Engineer: The target is a ParA family protein from Desulfovibrio, possibly just one domain of it: MHVCSIANQKGGVGKTTTTQNLGMALGKKKKVLLIDLDAQGNLTDACGLSSPEYSAYEVLSGDRALADSVFHLSNHIDLLPATRNLAVAELAFASRMGRENLMKKALQNSSYDFVLIDCPPSLGLLTVNALTASDSLLIPVQAEYYALAGLDLILETMNSVVENLNPKLHLLGILLTFFDKRKSLNRDVLIGLQERWGKLLFSTLIRDNVSLAEAPSDGHNIFEYRPKSYGAQDYSALAKEFLARVKKQ

The starting minibinder is: SREEELAELARRYGELMAEYREVEKEFFKVLVRADDAGNAEKLVELIAELERILDEIQEVAERIAELR

A model of the two together, with the target as the first chain:
């Protein structure tokens, strides 16, 4: 079982879109669990759940087993949804013994091939729990002027988690999202990312694509909504590169 | 001028990044202590402080993007 956190401390960088559509691409052949750790519930909403009865909160609190709390999205893909209860998780869990290890414990007897965790955009106990439970980190970034500095923050956080909590955690890669080759700023940011991070940058780019933005409205992933779109092609290519990087450990 | 404002915003961005790193360092120090309710209160305070600094970083970054 390989656990990958999808994280960046900046919002709007394509974390939820990547978690959903990478998960669906992997789930064509592999057993995948998607976990929504954001109280805003964007991944949960994108997957078509409006008011789940049980969520990541109850699993992390120890009130429910993971197996009793997941929703079957398809034959190979389960979701552990978010509810607004996650908004109080930082306060509720802060005094718990093993507060940094709640997710690791919850996943202990799981049999999925992959677990993808959609992390909240801030450093707190939920993000710490995700990273402590994970084998790898995938960082989505978009082509903007200060993308490079935001990467430094999340990479420093990863190193702190490696040093203090989870020595097996490593960077799987940096994923450039919302890429538009027609914009000179986007091309310049890509070149800068390639020069600075080289092999840490995924060769696959997620192109700016209206179908990716439209698909969540009906609770669809990109493969259901527009299977021949650039978005579907890009997430299929990402899944291949993801698998190759996981094997190269 | 626009150039002067951009230079000031860049300096403030750097200051906020440095502050974030210092608070994060304290967060991990507190997180790994095997300790009581006082530790939990400090942890919650540090999480709130990190979130506030991130909000300021985002505001400065957005302003820089507007001015360029």
């Amino acid at each position: 079982m390989h656990v990958c956190s999808i994280a960046n401390q900046k919002g709007g960088v394509g974390k939820t879109t990547t978690t959903q559509n990478l998960g669906m691409a992997l789930g064509k052949k592999k057993k995948v669990l998607l976990i929504d750790l954001d109280a805003q519930g964007n991944l949960t909403d994108a997957c078509g759940l409006s008011s789940p009865e049980y969520s990541a909160y109850e699993v992390l609190s120890g009130d429910r087993a993971l197996a009793d709390s997941v929703f079957h999205l398809s034959n190979h893909i389960d979701l552990l949804p978010a509810t607004r209860n996650l908004a109080v998780a930082e306060l509720a869990f802060a005094s718990r013994m093993g507060r940094e290890n709640l997710m690791k414990k919850a996943l202990q007897n799981s049999s999925y091939d992959f677990v993808l965790i959609d992390c909240p955009p801030s450093l707190g106990l939920l993000t710490v729990n995700a990273l402590t439970a994970s084998d790898s980190l995938l960082i989505p970034v978009q082509a903007e002027y200060y993308a490079l500095a935001g990467l430094d923050l999340i990479l420093e956080t990863m190193n702190s988690v490696v040093e203090n909590l989870n020595p097996k955690l490593h960077l799987l890669g940096i994923l450039l999202t919302f890429f538009d080759k027609r914009k000179s700023l986007n091309r310049d940011v890509l070149i800068g990312l390639q020069e600075r991070w080289g092999k840490l940058l995924f060769s696959t780019l997620i192109r700016d694509n209206v179908s990716l933005a439209e698909a969540p409205s009906d609770g669809h992933n990109i493969f259901e909504y527009r299977p021949k779109s650039y978005g579907a092609q890009d997430y299929s290519a990402l899944a291949k590169e993801f698998l190759a990087r996981v094997k190269k450990q | 001028s626009r150039e002067e404002e951009l230079a000031e915003l860049a300096r403030r961005y750097g200051e906020l990044m440095a502050e974030y790193r210092e608070v994060e360092k304290e967060f991990f120090k507190v997180l790994v202590r095997a300790d009581d309710a006082g530790n939990a209160e400090k942890l919650v305070e540090l999480i709130a402080e990190l979130e506030r600094i991130l909000d300021e970083i985002q505001e400065v970054a957005e302003r820089i993007a507007e001015l360029r």

Analyst: Every structure and effect here is predicted, and none comes from measurement.

Engineer: Do the binder substitutions E24→Q and V30→F weaken the interaction?

Analyst: No, it is predicted to be essentially unaffected, so we keep the starting sequence as the working design. In helix 1, Q24 retains the hydrogen bond to target T157 but loses contact with L123. Position 30 bonds to target R99 through its backbone, which phenylalanine does too.

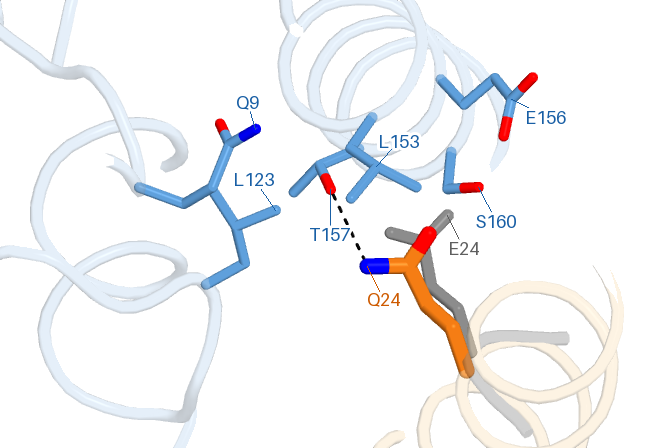
E24→Q near target L123 and T157, with the old side chain gray, the new one orange and target residues blue. Only one of the repeated predictions is pictured each time, with dashes for its possible hydrogen bonds; the text goes by what most predictions agree on, which may be fewer bonds.

Engineer: In what direction, if any, would V32→M and I57→L move binding?

Analyst: Upward, by prediction, and this becomes the working design. V32 only grazes target N164 and L165, whereas the longer methionine rests against both. L57, like isoleucine, hardly reaches target L153. Binder D35 also gains hydrogen bonds to the target backbone at M97 and G98. Methionine is the likelier contributor, though it isn't isolated.

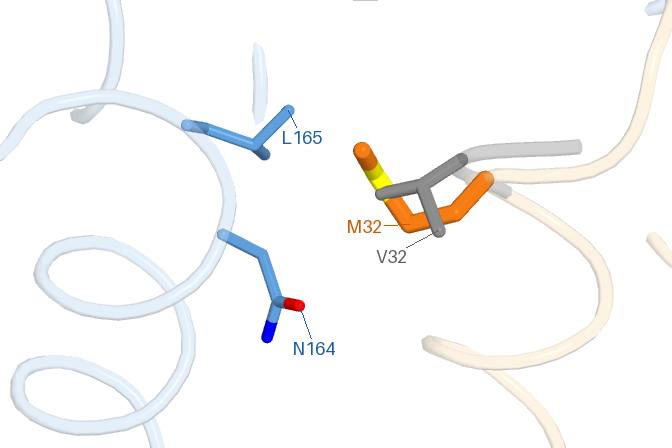
V32→M beside target N164 and L165.

Engineer: If we swap in D35→N and I64→M, does the binder hold on any differently?

Analyst: Not really; predicted binding is as before, and neither is kept. In the binder's connecting loop, N35 trades the salt bridge with target R99 for a hydrogen bond and shifts its backbone partners to A94, S95 and R96. M64 still meets target Y146.

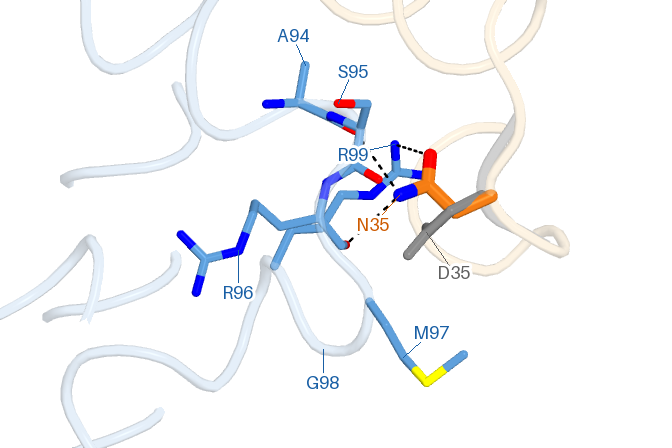
D35→N along target A94 to R99.

Engineer: Do A40→P and Q58→H weaken the interaction?

Analyst: No, the modelled interaction hardly changes, and the working design stands. Proline keeps alanine's contacts with target A94 and S95, probably tolerated because helix 2 is just beginning there. H58 sits closer against target K10, while binder D35 loses its bonds to the target backbone.

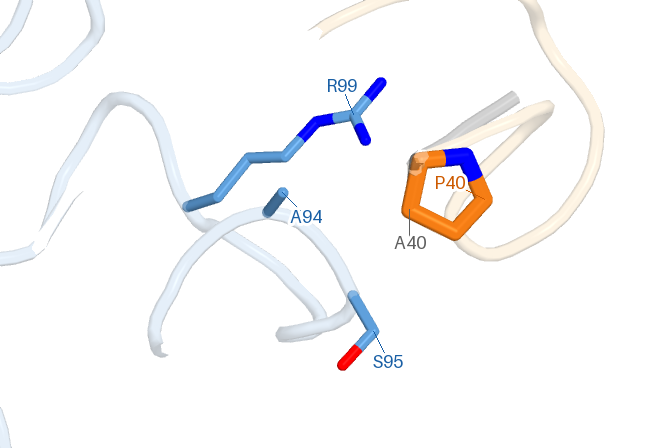
A40→P beside target A94 and S95.

Engineer: Which way would Y13→E and A40→L move binding?

Analyst: Sharply downward in the prediction, so both are dropped. Y13 lies against target Y146, and glutamate gives up that aromatic contact, merely brushing A149. The bulkier L40 reaches target L91 instead of S95, and binder L43 loses target L125. Either the missing ring or crowding could be responsible.

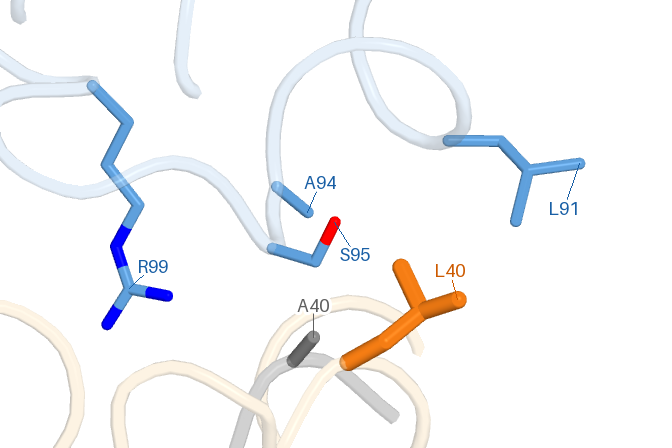
A40→L near target L91, A94 and S95.

Engineer: With Y20→L and D35→I, does the binder hold on differently?

Analyst: Yes, it is predicted to lose hold, and we leave both behind. L20 keeps target L153 and adds L123, but binder F27 loses L123. I35 replaces aspartate's hydrogen bonds and salt bridge with nonpolar contact along target S95, M97 and R99. The two effects can't be separated.

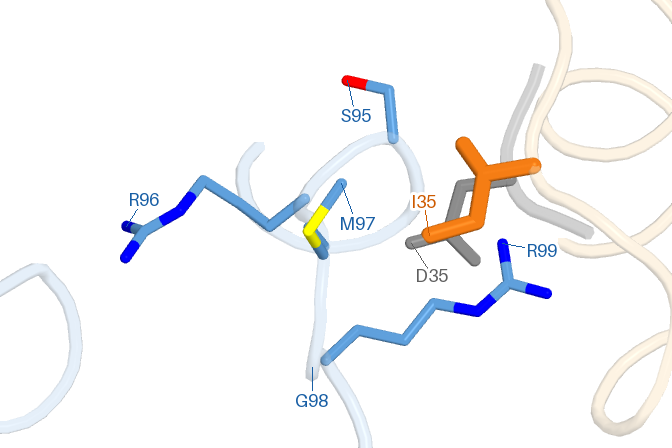
D35→I beside target S95, M97 and R99.

Engineer: Do R21→K and I47→E weaken the interaction?

Analyst: Yes, the predicted weakening is large, so neither stays. K21 touches target E156 without arginine's salt bridge. I47 lies against target E90 and G124, and glutamate there puts a negative charge beside E90. Repulsion is a plausible cause.

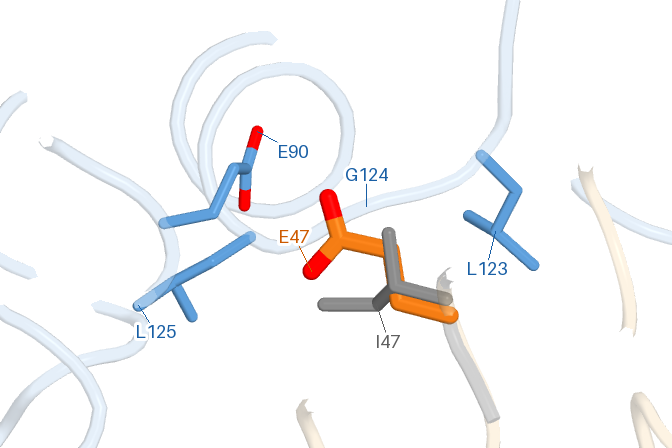
I47→E near target E90 and G124.

Engineer: Where would V44→F and E51→M take binding?

Analyst: Downward, as computed, so the working design is unchanged. F44 meets target L91 just as valine does, gaining no partner for its bulk. M51 cannot reproduce glutamate's hydrogen bond to target S122, which may account for some of the decline.

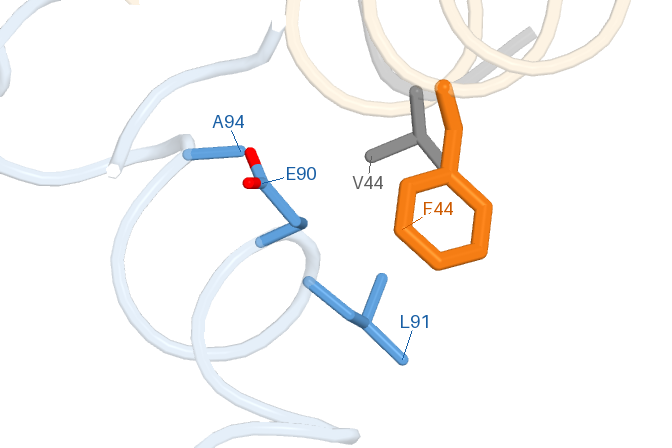
V44→F beside target L91.

Engineer: If we swap in M32→I and A65→W, does the hold change?

Analyst: Yes, the predicted hold is far weaker, and the pair is discarded. Branched I32 only skims target N164 and L165, much like the original valine. Near the end of helix 2, W65 keeps target Y145 and adds L185, but its bulk may disturb the binder's seating.

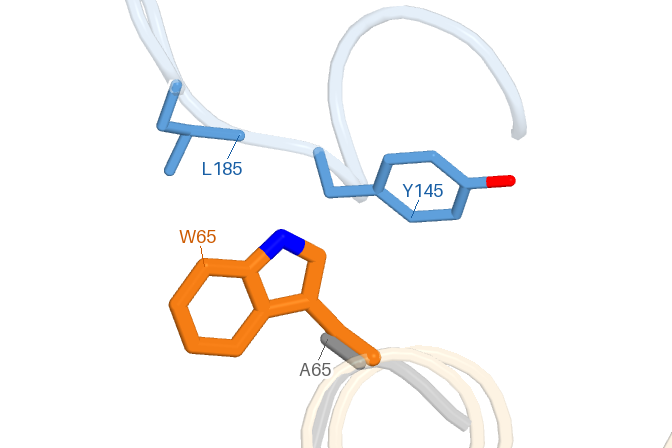
A65→W near target Y145 and L185, with the old binder laid onto the new pose.

Engineer: Do L31→V and N39→A weaken the interaction?

Analyst: Yes, a weaker interaction is predicted, so we keep neither. V31 preserves the backbone hydrogen bond to target R99 but loses leucine's packing against R99 and V128. Position 39 is only marginally near R99 either way, so the shortened side chain at 31 seems the likelier cause.

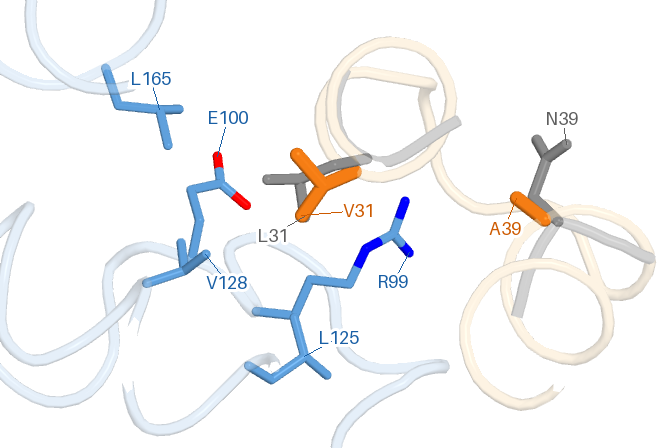
L31→V and N39→A near target R99 and V128.

Engineer: In what direction would E24→Q with R68→Y move binding?

Analyst: Downward, by prediction, and neither carries forward. Q24 again keeps its bond to target T157 while losing L123. At the binder's tail, Y68 contacts target Y145 as arginine does. Since Q24 is tolerated alongside F30, these contacts don't clearly explain the drop.

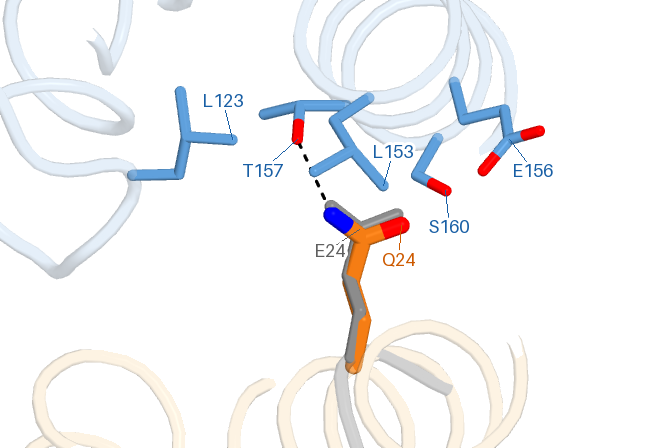
E24→Q near target L123 and T157.

Engineer: Does the binder hold on differently with M32→N and R68→K?

Analyst: Yes, it fares far worse in the prediction, and both are dropped. No reliable bound arrangement emerges, so the new contacts are unknown. Methionine's nonpolar reach toward target N164 and L165 may be missed, but R68's contact with target Y145 is also at stake.

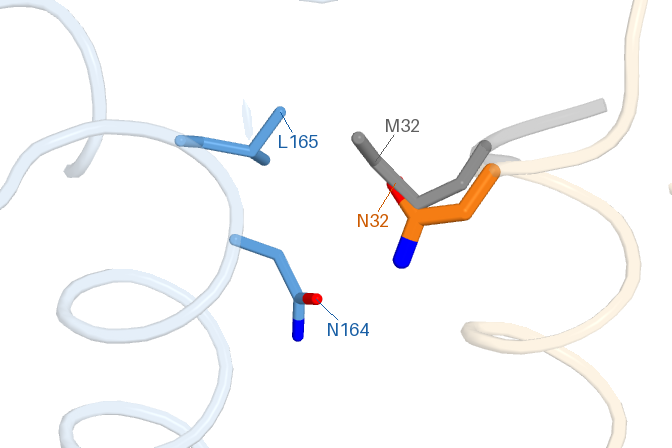
M32→N near target N164 and L165.

Engineer: Do R33→M and R68→F weaken the interaction?

Analyst: No, the computed interaction is about the same, and the working design stays. Loop residue R33 only brushes target R99, and methionine makes no consistent contact. F68 takes over the contact with target Y145, suggesting that the tail needs no positive charge.

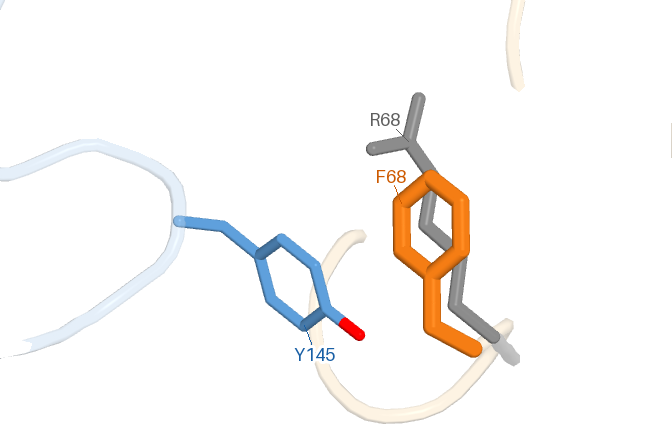
R68→F beside target Y145.

Engineer: Which way would R21→V and I64→Q move binding?

Analyst: In neither direction; predicted binding stays put, so they aren't adopted. V21 touches target E156 without a salt bridge, and Q64 meets target Y145 as well as Y146. The bridge looks dispensable, which points toward I47→E as the trouble in the step with R21→K.

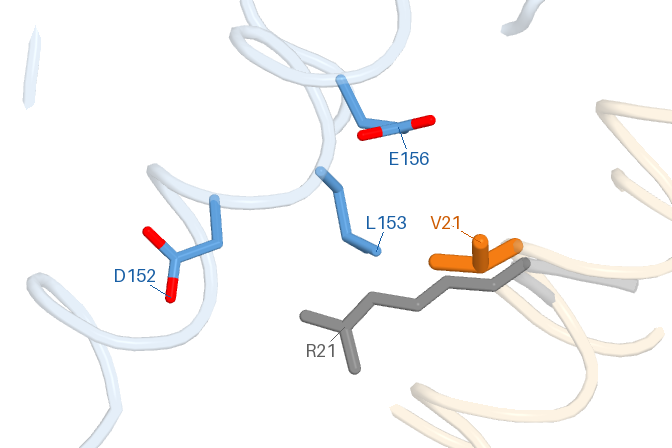
R21→V beside target E156.

Engineer: If we swap in L43→G and Q58→R, is the hold any different?

Analyst: Yes, the modelled hold falls steeply, and we discard both. Glycine removes leucine's packing against target R99 and L125 and may loosen helix 2. Binder L31 loses contacts too. R58 gains hydrogen bonds to the target backbone at Q9 and P121, apparently without compensating.

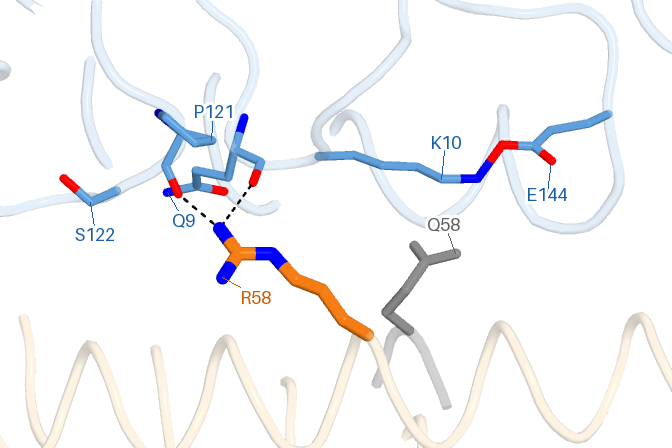
Q58→R near target Q9, K10 and P121.

Engineer: Do L43→P and L50→I weaken the interaction?

Analyst: Yes, greatly, according to the prediction, so neither is kept. P43 loses target L125, scarcely reaches R99 and may distort helix 2. I50 draws back from target L123. Both steps that remove L43 fare badly, suggesting it matters, though each includes another substitution.

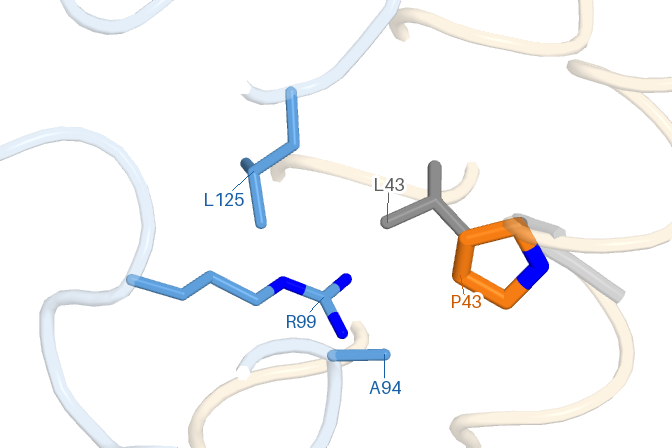
L43→P near target R99 and L125.

Engineer: In what direction would F27→Q and V30→Y move binding?

Analyst: Far downward, as modelled, so the working design stands. F27 covers target L123, G124 and V128, a nonpolar patch that polar glutamine only grazes. Y30 keeps the backbone bond to target R99. Since an aromatic ring is tolerated at 30 in the V30→F step, losing F27 probably matters more.

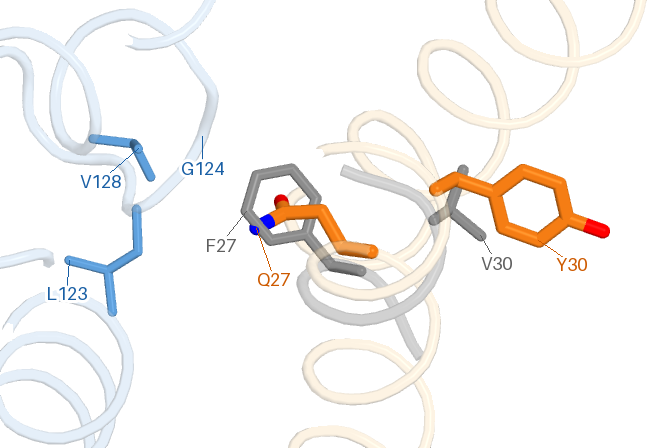
F27→Q and V30→Y, with target L123, G124 and V128.

Engineer: With F28→W and D35→P, does the binder hold on differently?

Analyst: Yes, it is predicted to hold on better, and both enter the working design. The larger W28 keeps target S160 and V161 and extends to N164 and L165. P35 gives up aspartate's polar bonds, lies against target S95, M97 and R99, and may stiffen the loop. Binder N39 and the backbone of R33 gain hydrogen bonds to R99. Neither substitution can be credited alone.

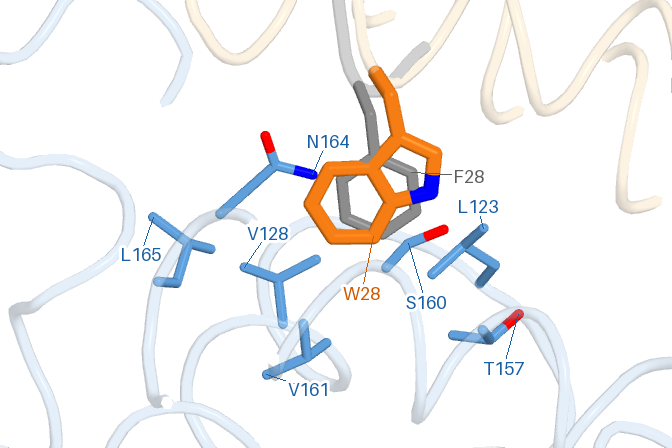
F28→W near target S160, V161, N164 and L165.

Engineer: Which design is best overall?

Analyst: That one, with F28→W, V32→M, D35→P and I57→L. It is predicted to bind better than the start, with a confidently modelled interface: SREEELAELARRYGELMAEYREVEKEFWKVLMRAPDAGNAEKLVELIAELERILDELQEVAERIAELR

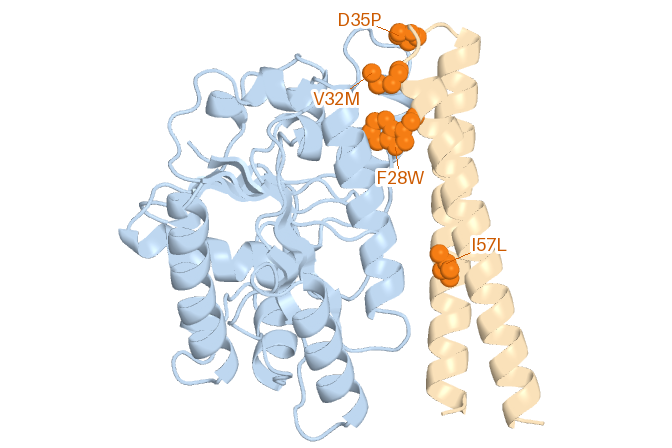
The whole final complex, with the target pale blue, the binder pale orange and side chains that differ from the start as orange spheres.

Engineer: What does this target want from a binder?

Analyst: The predictions favor a nonpolar core, although paired substitutions make each assignment an inference. Binder F27, L31, L43, I47 and L50 cover target L123, G124, L125, V128 and the side chain of R99. Large or long hydrophobic residues, W28 and M32, suit the target helix from S160 to L165, and aromatic Y13 suits target Y146.

Around that core, the favored design hydrogen-bonds binder Y20 to target Q9, E24 to T157 and E51 to S122, and holds target R99 with backbone groups and N39. Binder position 40 seems to prefer something compact. Positions 21, 30, 33 and 64 look more forgiving, and the salt bridges from 21 and 35 appear optional.

The predictions argue against shortening the core side chains or making them polar, placing negative charge beside target E90, and putting glycine or proline at binder position 43. Extra bulk at 40, 44 or 65 appears only in variants predicted to bind worse.